A nanobody against a virion structural protein, mutation by mutation

The starting design was a 114-residue nanobody, modelled with all three CDR loops against the strands and loops of a virion structural protein from a bacterial source.

Target: MATIFKNKVINNVGTQPIDIIETNSATRATVIGLSLTNLTDSFVYVSVLLKDDTSVTGHYIKDTLLPANTSLRVVATGEKLIVAPDNCVQVVASTDDAVDAVASYVEIV

Starting nanobody: QVQLQESGGGLVQAGGSLRLSCAASGSVSSISAMGWYRQAPGKQREFVAISASDLILYAGSVKGRFTISRDNAKNTVYLQMNSLEPEDTAVYYCNVLKDIKMYWGQGTQVTVSA

The nanobody's Ile100, in CDR3, nestled among target Tyr45, Val46, Val92, Ala93 and Ser94, while its Asp99 formed a salt bridge with target Lys62. Framework Phe47 and CDR2 Ile50 met the target's Phe43. Numbering runs sequentially along each chain, without an antibody scheme.

Every structure here was predicted, and every outcome was computed from those structures rather than measured. Each round mutated the best design so far, called the reference, and was compared with it.

The first round combined I50L, L55F and L97I. Ile50 had touched target Phe43, Leu55 had grazed target Leu65, and Leu97 had rested against target Tyr45 and Asp63. The variant ranked far worse, with no reliable placement on the target. All three sites stayed hydrophobic, so shape may have been the problem.

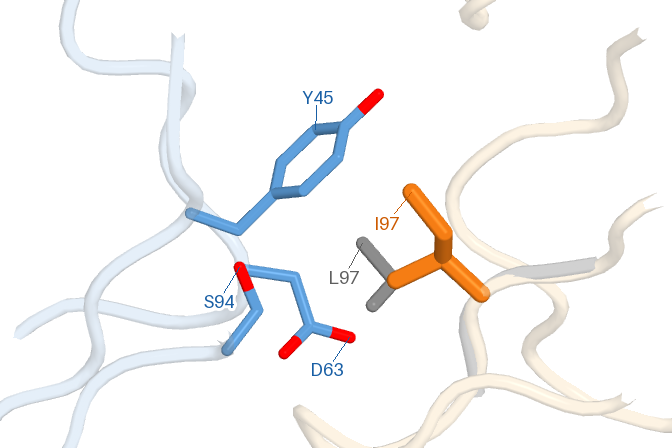
L97I overlaid on the earlier pose near target Tyr45, Asp63 and Ser94, with the old side chain gray, the new one orange and target residues blue. Each close-up shows one of several predicted models, with close polar atoms joined by dashes; a bond that most other predictions lack is treated as absent in the text.

Next came S32D, D99A and I100Q. Ser32 had hydrogen-bonded to target Asp63, Asp99 had paired with target Lys62, and Ile100 had filled the patch around target Val92. This design underperformed badly in silico and could not be positioned confidently. An acid beside Asp63, a lost salt bridge and a polar group in a greasy patch were all plausible causes.

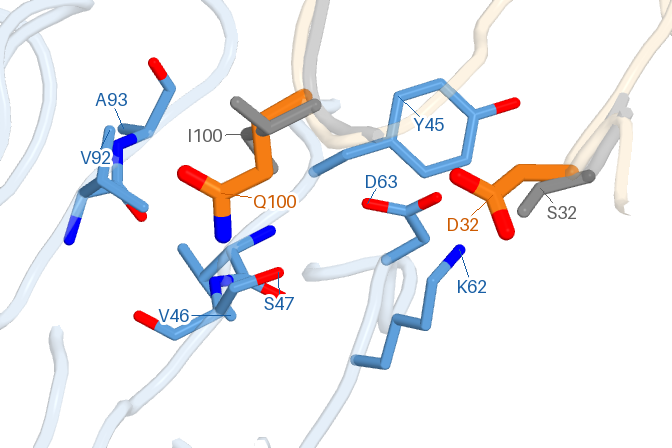
I100Q and S32D overlaid on the earlier pose, with target Tyr45, Lys62, Asp63 and Val92.

Round three tested I100L alone, at the residue spanning target Tyr45 to Ser94. It ranked worse. Leucine kept those neighbors and the backbone hydrogen bond to target Asp63, and binder Ser32 gained a hydrogen bond to target Lys62, but binder Met102 lost target Ser94. Isoleucine's branching, close to the backbone, probably fitted better.

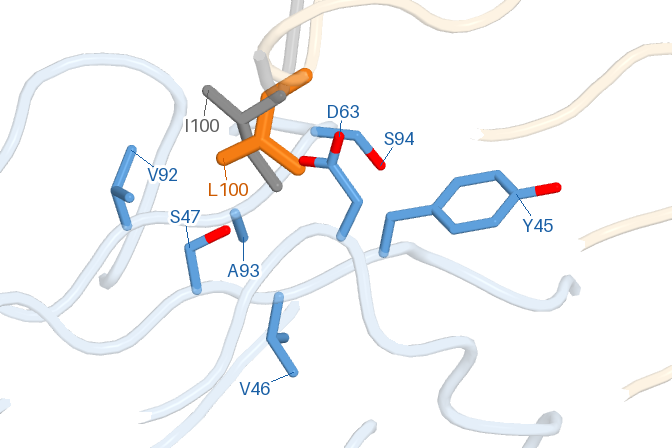
I100L among target Tyr45, Val46, Val92 and Ser94.

L57Y then replaced a CDR2 leucine that only brushed target Phe43 and Leu65. The ranking was essentially unchanged, and the starting design remained the reference. The tyrosine found no steady partner, and binder Ile50 lost touch with Phe43.

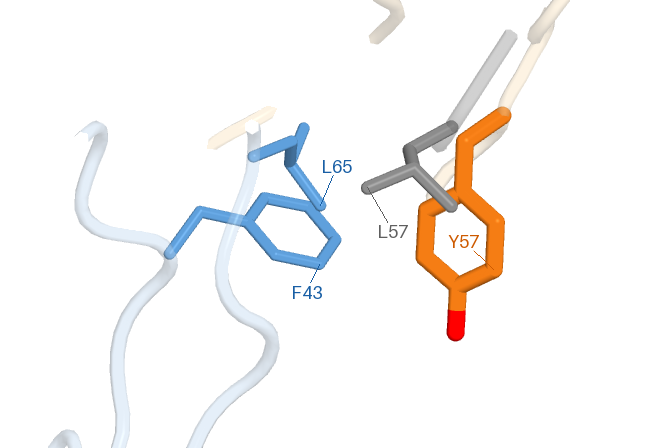
L57Y with target Phe43 and Leu65.

Round five joined L57Y to S32A and L97V, also changing the serine bonded to target Asp63 and the leucine against target Tyr45 and Asp63. The trio outperformed the starting design in silico and became the reference. Ala32 touched Asp63 without the hydrogen bond, Val97 kept only Tyr45, and Tyr57 now lay against target Phe43 and Leu65. The smaller side chains may have let the nanobody settle so that the ring could engage, though no single mutation could be credited.

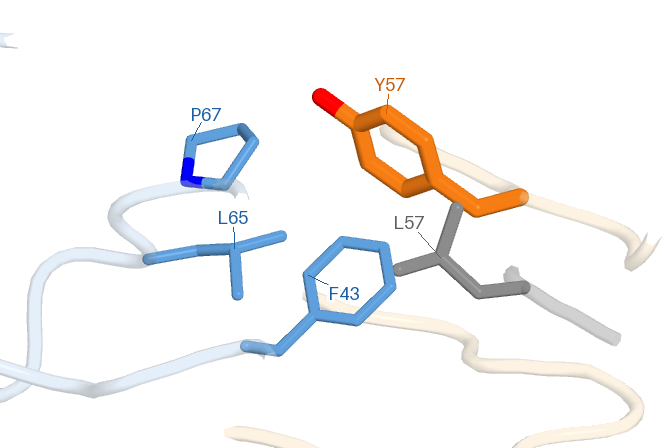
L57Y with target Phe43, Leu65 and Pro67.

K98N changed a CDR3 lysine that made only glancing contact with target Asp63. The design ranked far worse, and its position became uncertain. So light a contact did not explain this; the lysine may have supported the loop or complemented nearby negative charge.

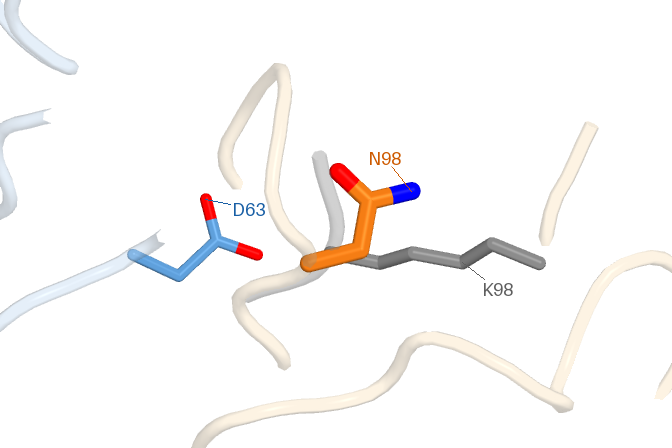
K98N overlaid on the earlier pose beside target Asp63.

V97A trimmed the valine resting on target Tyr45, and it underperformed in silico. Alanine still reached the ring, and binder Tyr57 added target Pro67, but a lone methyl group probably covered Tyr45 less well.

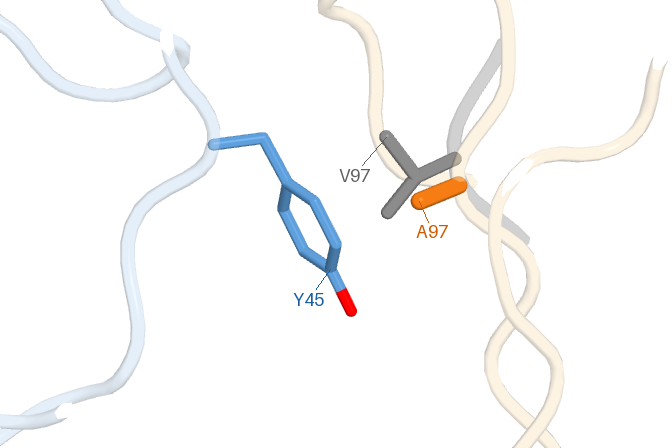
V97A beside target Tyr45.

V97N put an amide at that same Tyr45 contact. This ranked far worse, leaving no dependable model of the complex. Asparagine is close to valine in size, which suggested that the site needed a nonpolar surface.

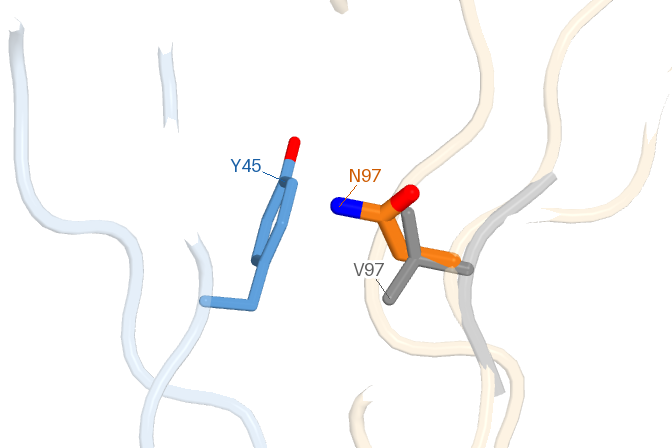
V97N overlaid on the earlier pose beside target Tyr45.

Round nine made D99P. Besides its salt bridge to target Lys62, Asp99 had a backbone hydrogen bond to target Asp63, despite their like charges. A steep fall in ranking followed, with no convincing pose. Proline lacks both the charge and a backbone NH, and it may also have bent CDR3.

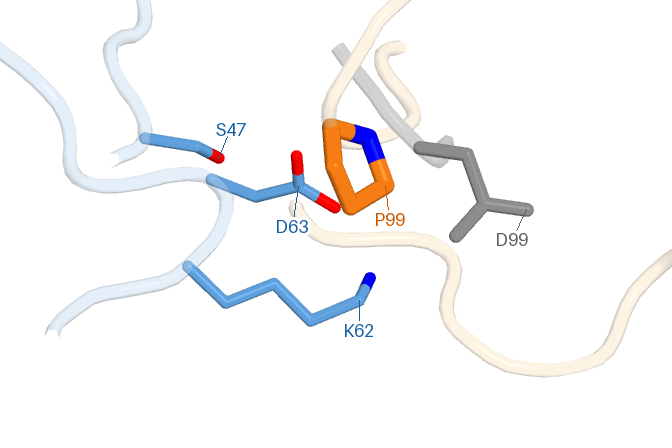
D99P overlaid on the earlier pose, with target Ser47, Lys62 and Asp63.

D99E lengthened the same Lys62-paired acid by one carbon. It ranked worse. Glutamate kept the salt bridge and backbone bond, no longer crowded the charge of target Asp63, and came with a contact between binder Tyr57 and target Pro67. The contacts did not account for the drop, although a more flexible side chain may cost more to hold still.

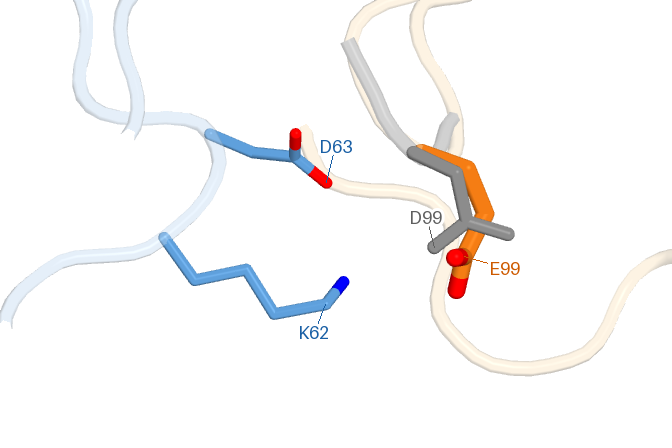
D99E with target Lys62 and Asp63.

Y57R, V97I and I100P arrived together, replacing the ring against target Phe43 and Leu65, the valine on target Tyr45 and the isoleucine by target Val92. In silico the variant underperformed heavily, and its placement was unreliable. Proline could have disrupted the backbone bond from position 100 to target Asp63, while arginine brought charge to a hydrophobic surface.

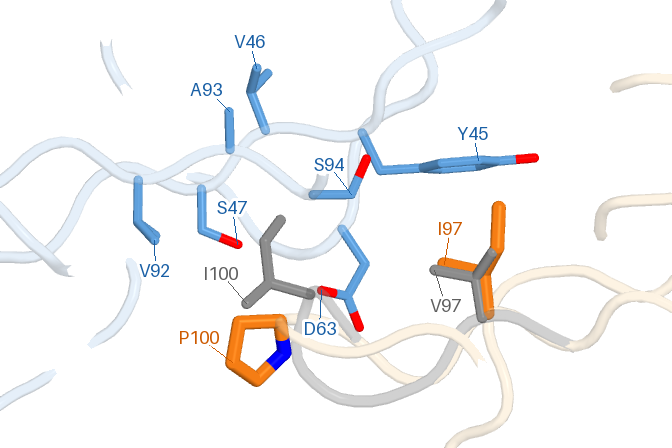
I100P and V97I overlaid on the earlier pose, with target Tyr45, Asp63 and Val92.

Round twelve made I50G, V97P and I100V, at residues touching target Phe43, Tyr45 and the Val92 patch, respectively. It ranked far worse and yielded no trustworthy arrangement. Glycine and valine removed hydrophobic bulk and proline constrained the loop, any of which might have mattered.

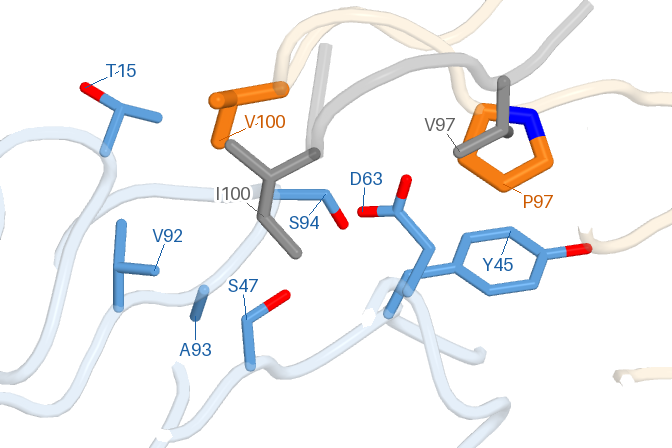
I100V and V97P with target Tyr45, Asp63 and Val92.

The same three contacts then received larger side chains through I50Y, V97F and I100R. The result ranked far below the reference, again without a credible pose. Crowding was a likely cause, as was arginine's charge in a largely nonpolar site.

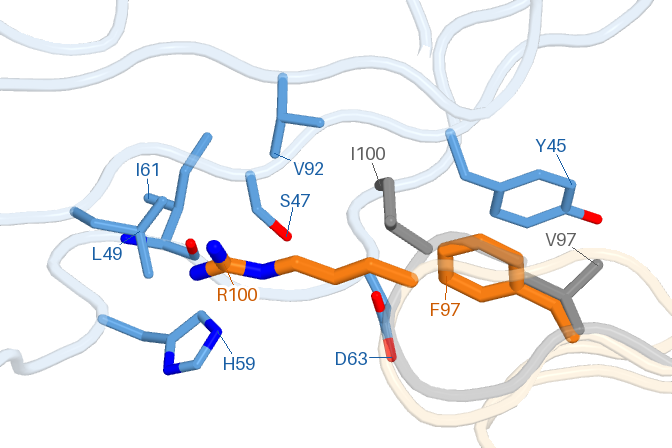
I100R and V97F overlaid on the earlier pose, with target Tyr45, Ile61, Asp63 and Val92.

A52Y enlarged a CDR2 alanine that touched target Leu65. It outperformed the reference in silico and took its place. Tyr52 lay against target Tyr45, Thr64 and Leu65 and hydrogen-bonded to the backbone of target Asp63 and Leu65. Tyrosine apparently filled unused space, with a ring to cover the surface and a hydroxyl suited to exposed backbone groups.

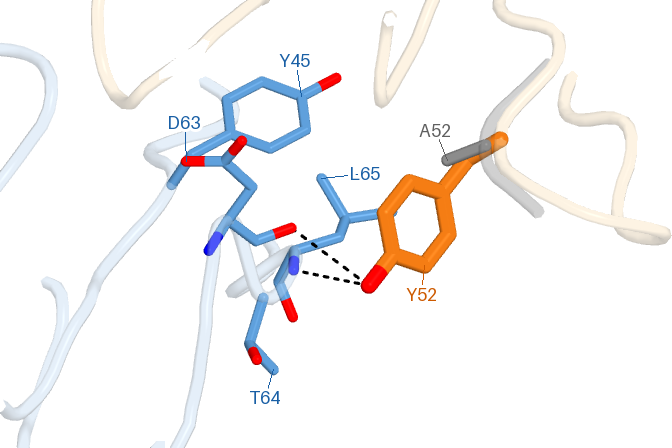
A52Y with target Tyr45, Asp63, Thr64 and Leu65.

Round fifteen combined A33S, Y52D and I100L, changing an alanine against target Tyr45, the newly added tyrosine and the isoleucine by target Val92. The design ranked far worse. Ser33 gained a hydrogen bond to Tyr45 and Leu100 reached additional residues, including target Ser47, but Asp52 kept only target Leu65 and lost the backbone bonds. Losing the ring probably hurt, though I100L had already been unfavorable alone.

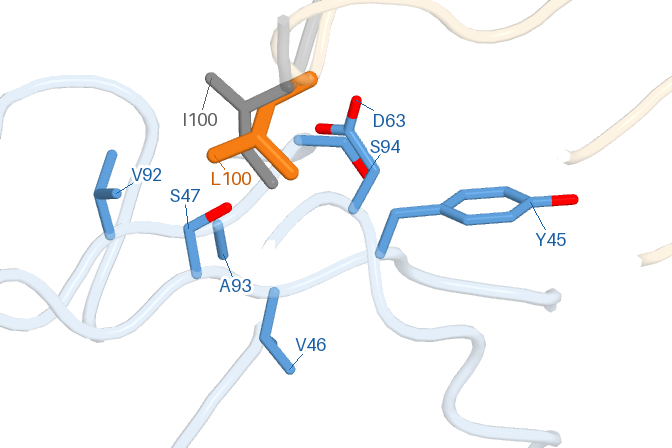
I100L among target Tyr45, Val46, Ser47 and Val92.

A33L, I50F and D99Q altered the residues contacting target Tyr45, Phe43 and Lys62, respectively. This set underperformed by a wide margin in silico, with no well-defined pose. The bulkier groups may have clashed, and neutral glutamine could not form the salt bridge.

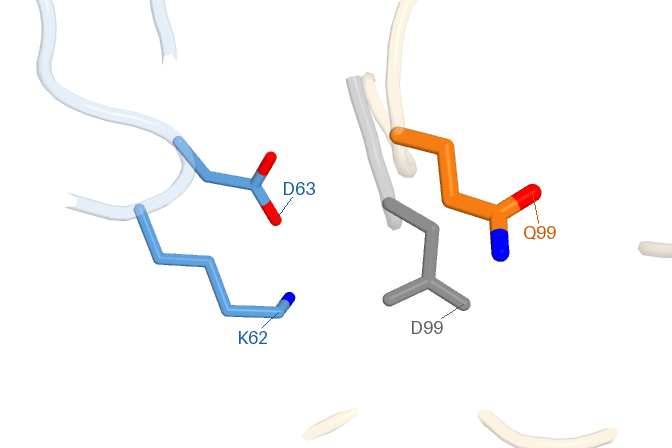
D99Q overlaid on the earlier pose, with target Lys62 and Asp63.

Y52V, V97E and D99Y replaced the ring along target Thr64 and Leu65, the valine on target Tyr45 and the acid facing target Lys62. The variant ranked far worse and could not be placed with confidence. It gave up the tyrosine hydroxyl and the salt bridge while charging a nonpolar contact, so the cause may have been shared.

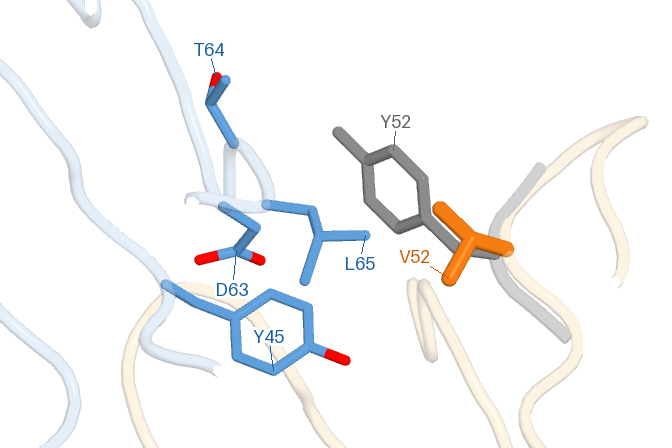
Y52V overlaid on the earlier pose, with target Tyr45, Asp63, Thr64 and Leu65.

The best design overall came from round fourteen and carried S32A, A52Y, L57Y and L97V. It ranked far better than the start, and its predicted interface was confident.

Final nanobody: QVQLQESGGGLVQAGGSLRLSCAASGSVSSIAAMGWYRQAPGKQREFVAISYSDLIYYAGSVKGRFTISRDNAKNTVYLQMNSLEPEDTAVYYCNVVKDIKMYWGQGTQVTVSA

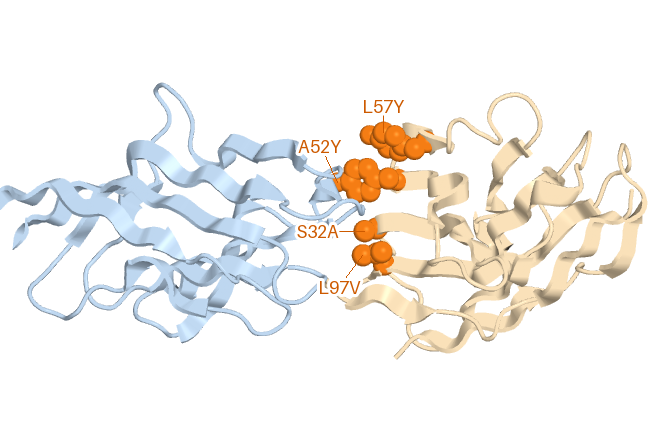
The final complex, with the target pale blue, the nanobody pale orange and side chains that differ from the start as orange spheres.

The predictions favored a binder that covers the target's Tyr45, Phe43 and Leu65 with well-fitted hydrophobic groups and hydrogen-bonds to the backbone around its Asp63. In CDR3, that meant isoleucine at 100 for the patch by target Val92, valine at 97 against Tyr45, a short acid at 99 facing target Lys62, and lysine kept at 98. In CDR2, tyrosine at 52 gave the clearest single gain. The nanobody's Phe47, Ile50 and Tyr57 covered Phe43, although Tyr57 engaged only alongside Ala32 and Val97.

The predictions disfavored proline in this stretch of CDR3, polar groups at 97, and combinations that put bulk or charge into the snug hydrophobic contacts. Even conservative swaps at 99 and 100 ranked worse, so retaining or adding contacts was not enough to improve predicted binding.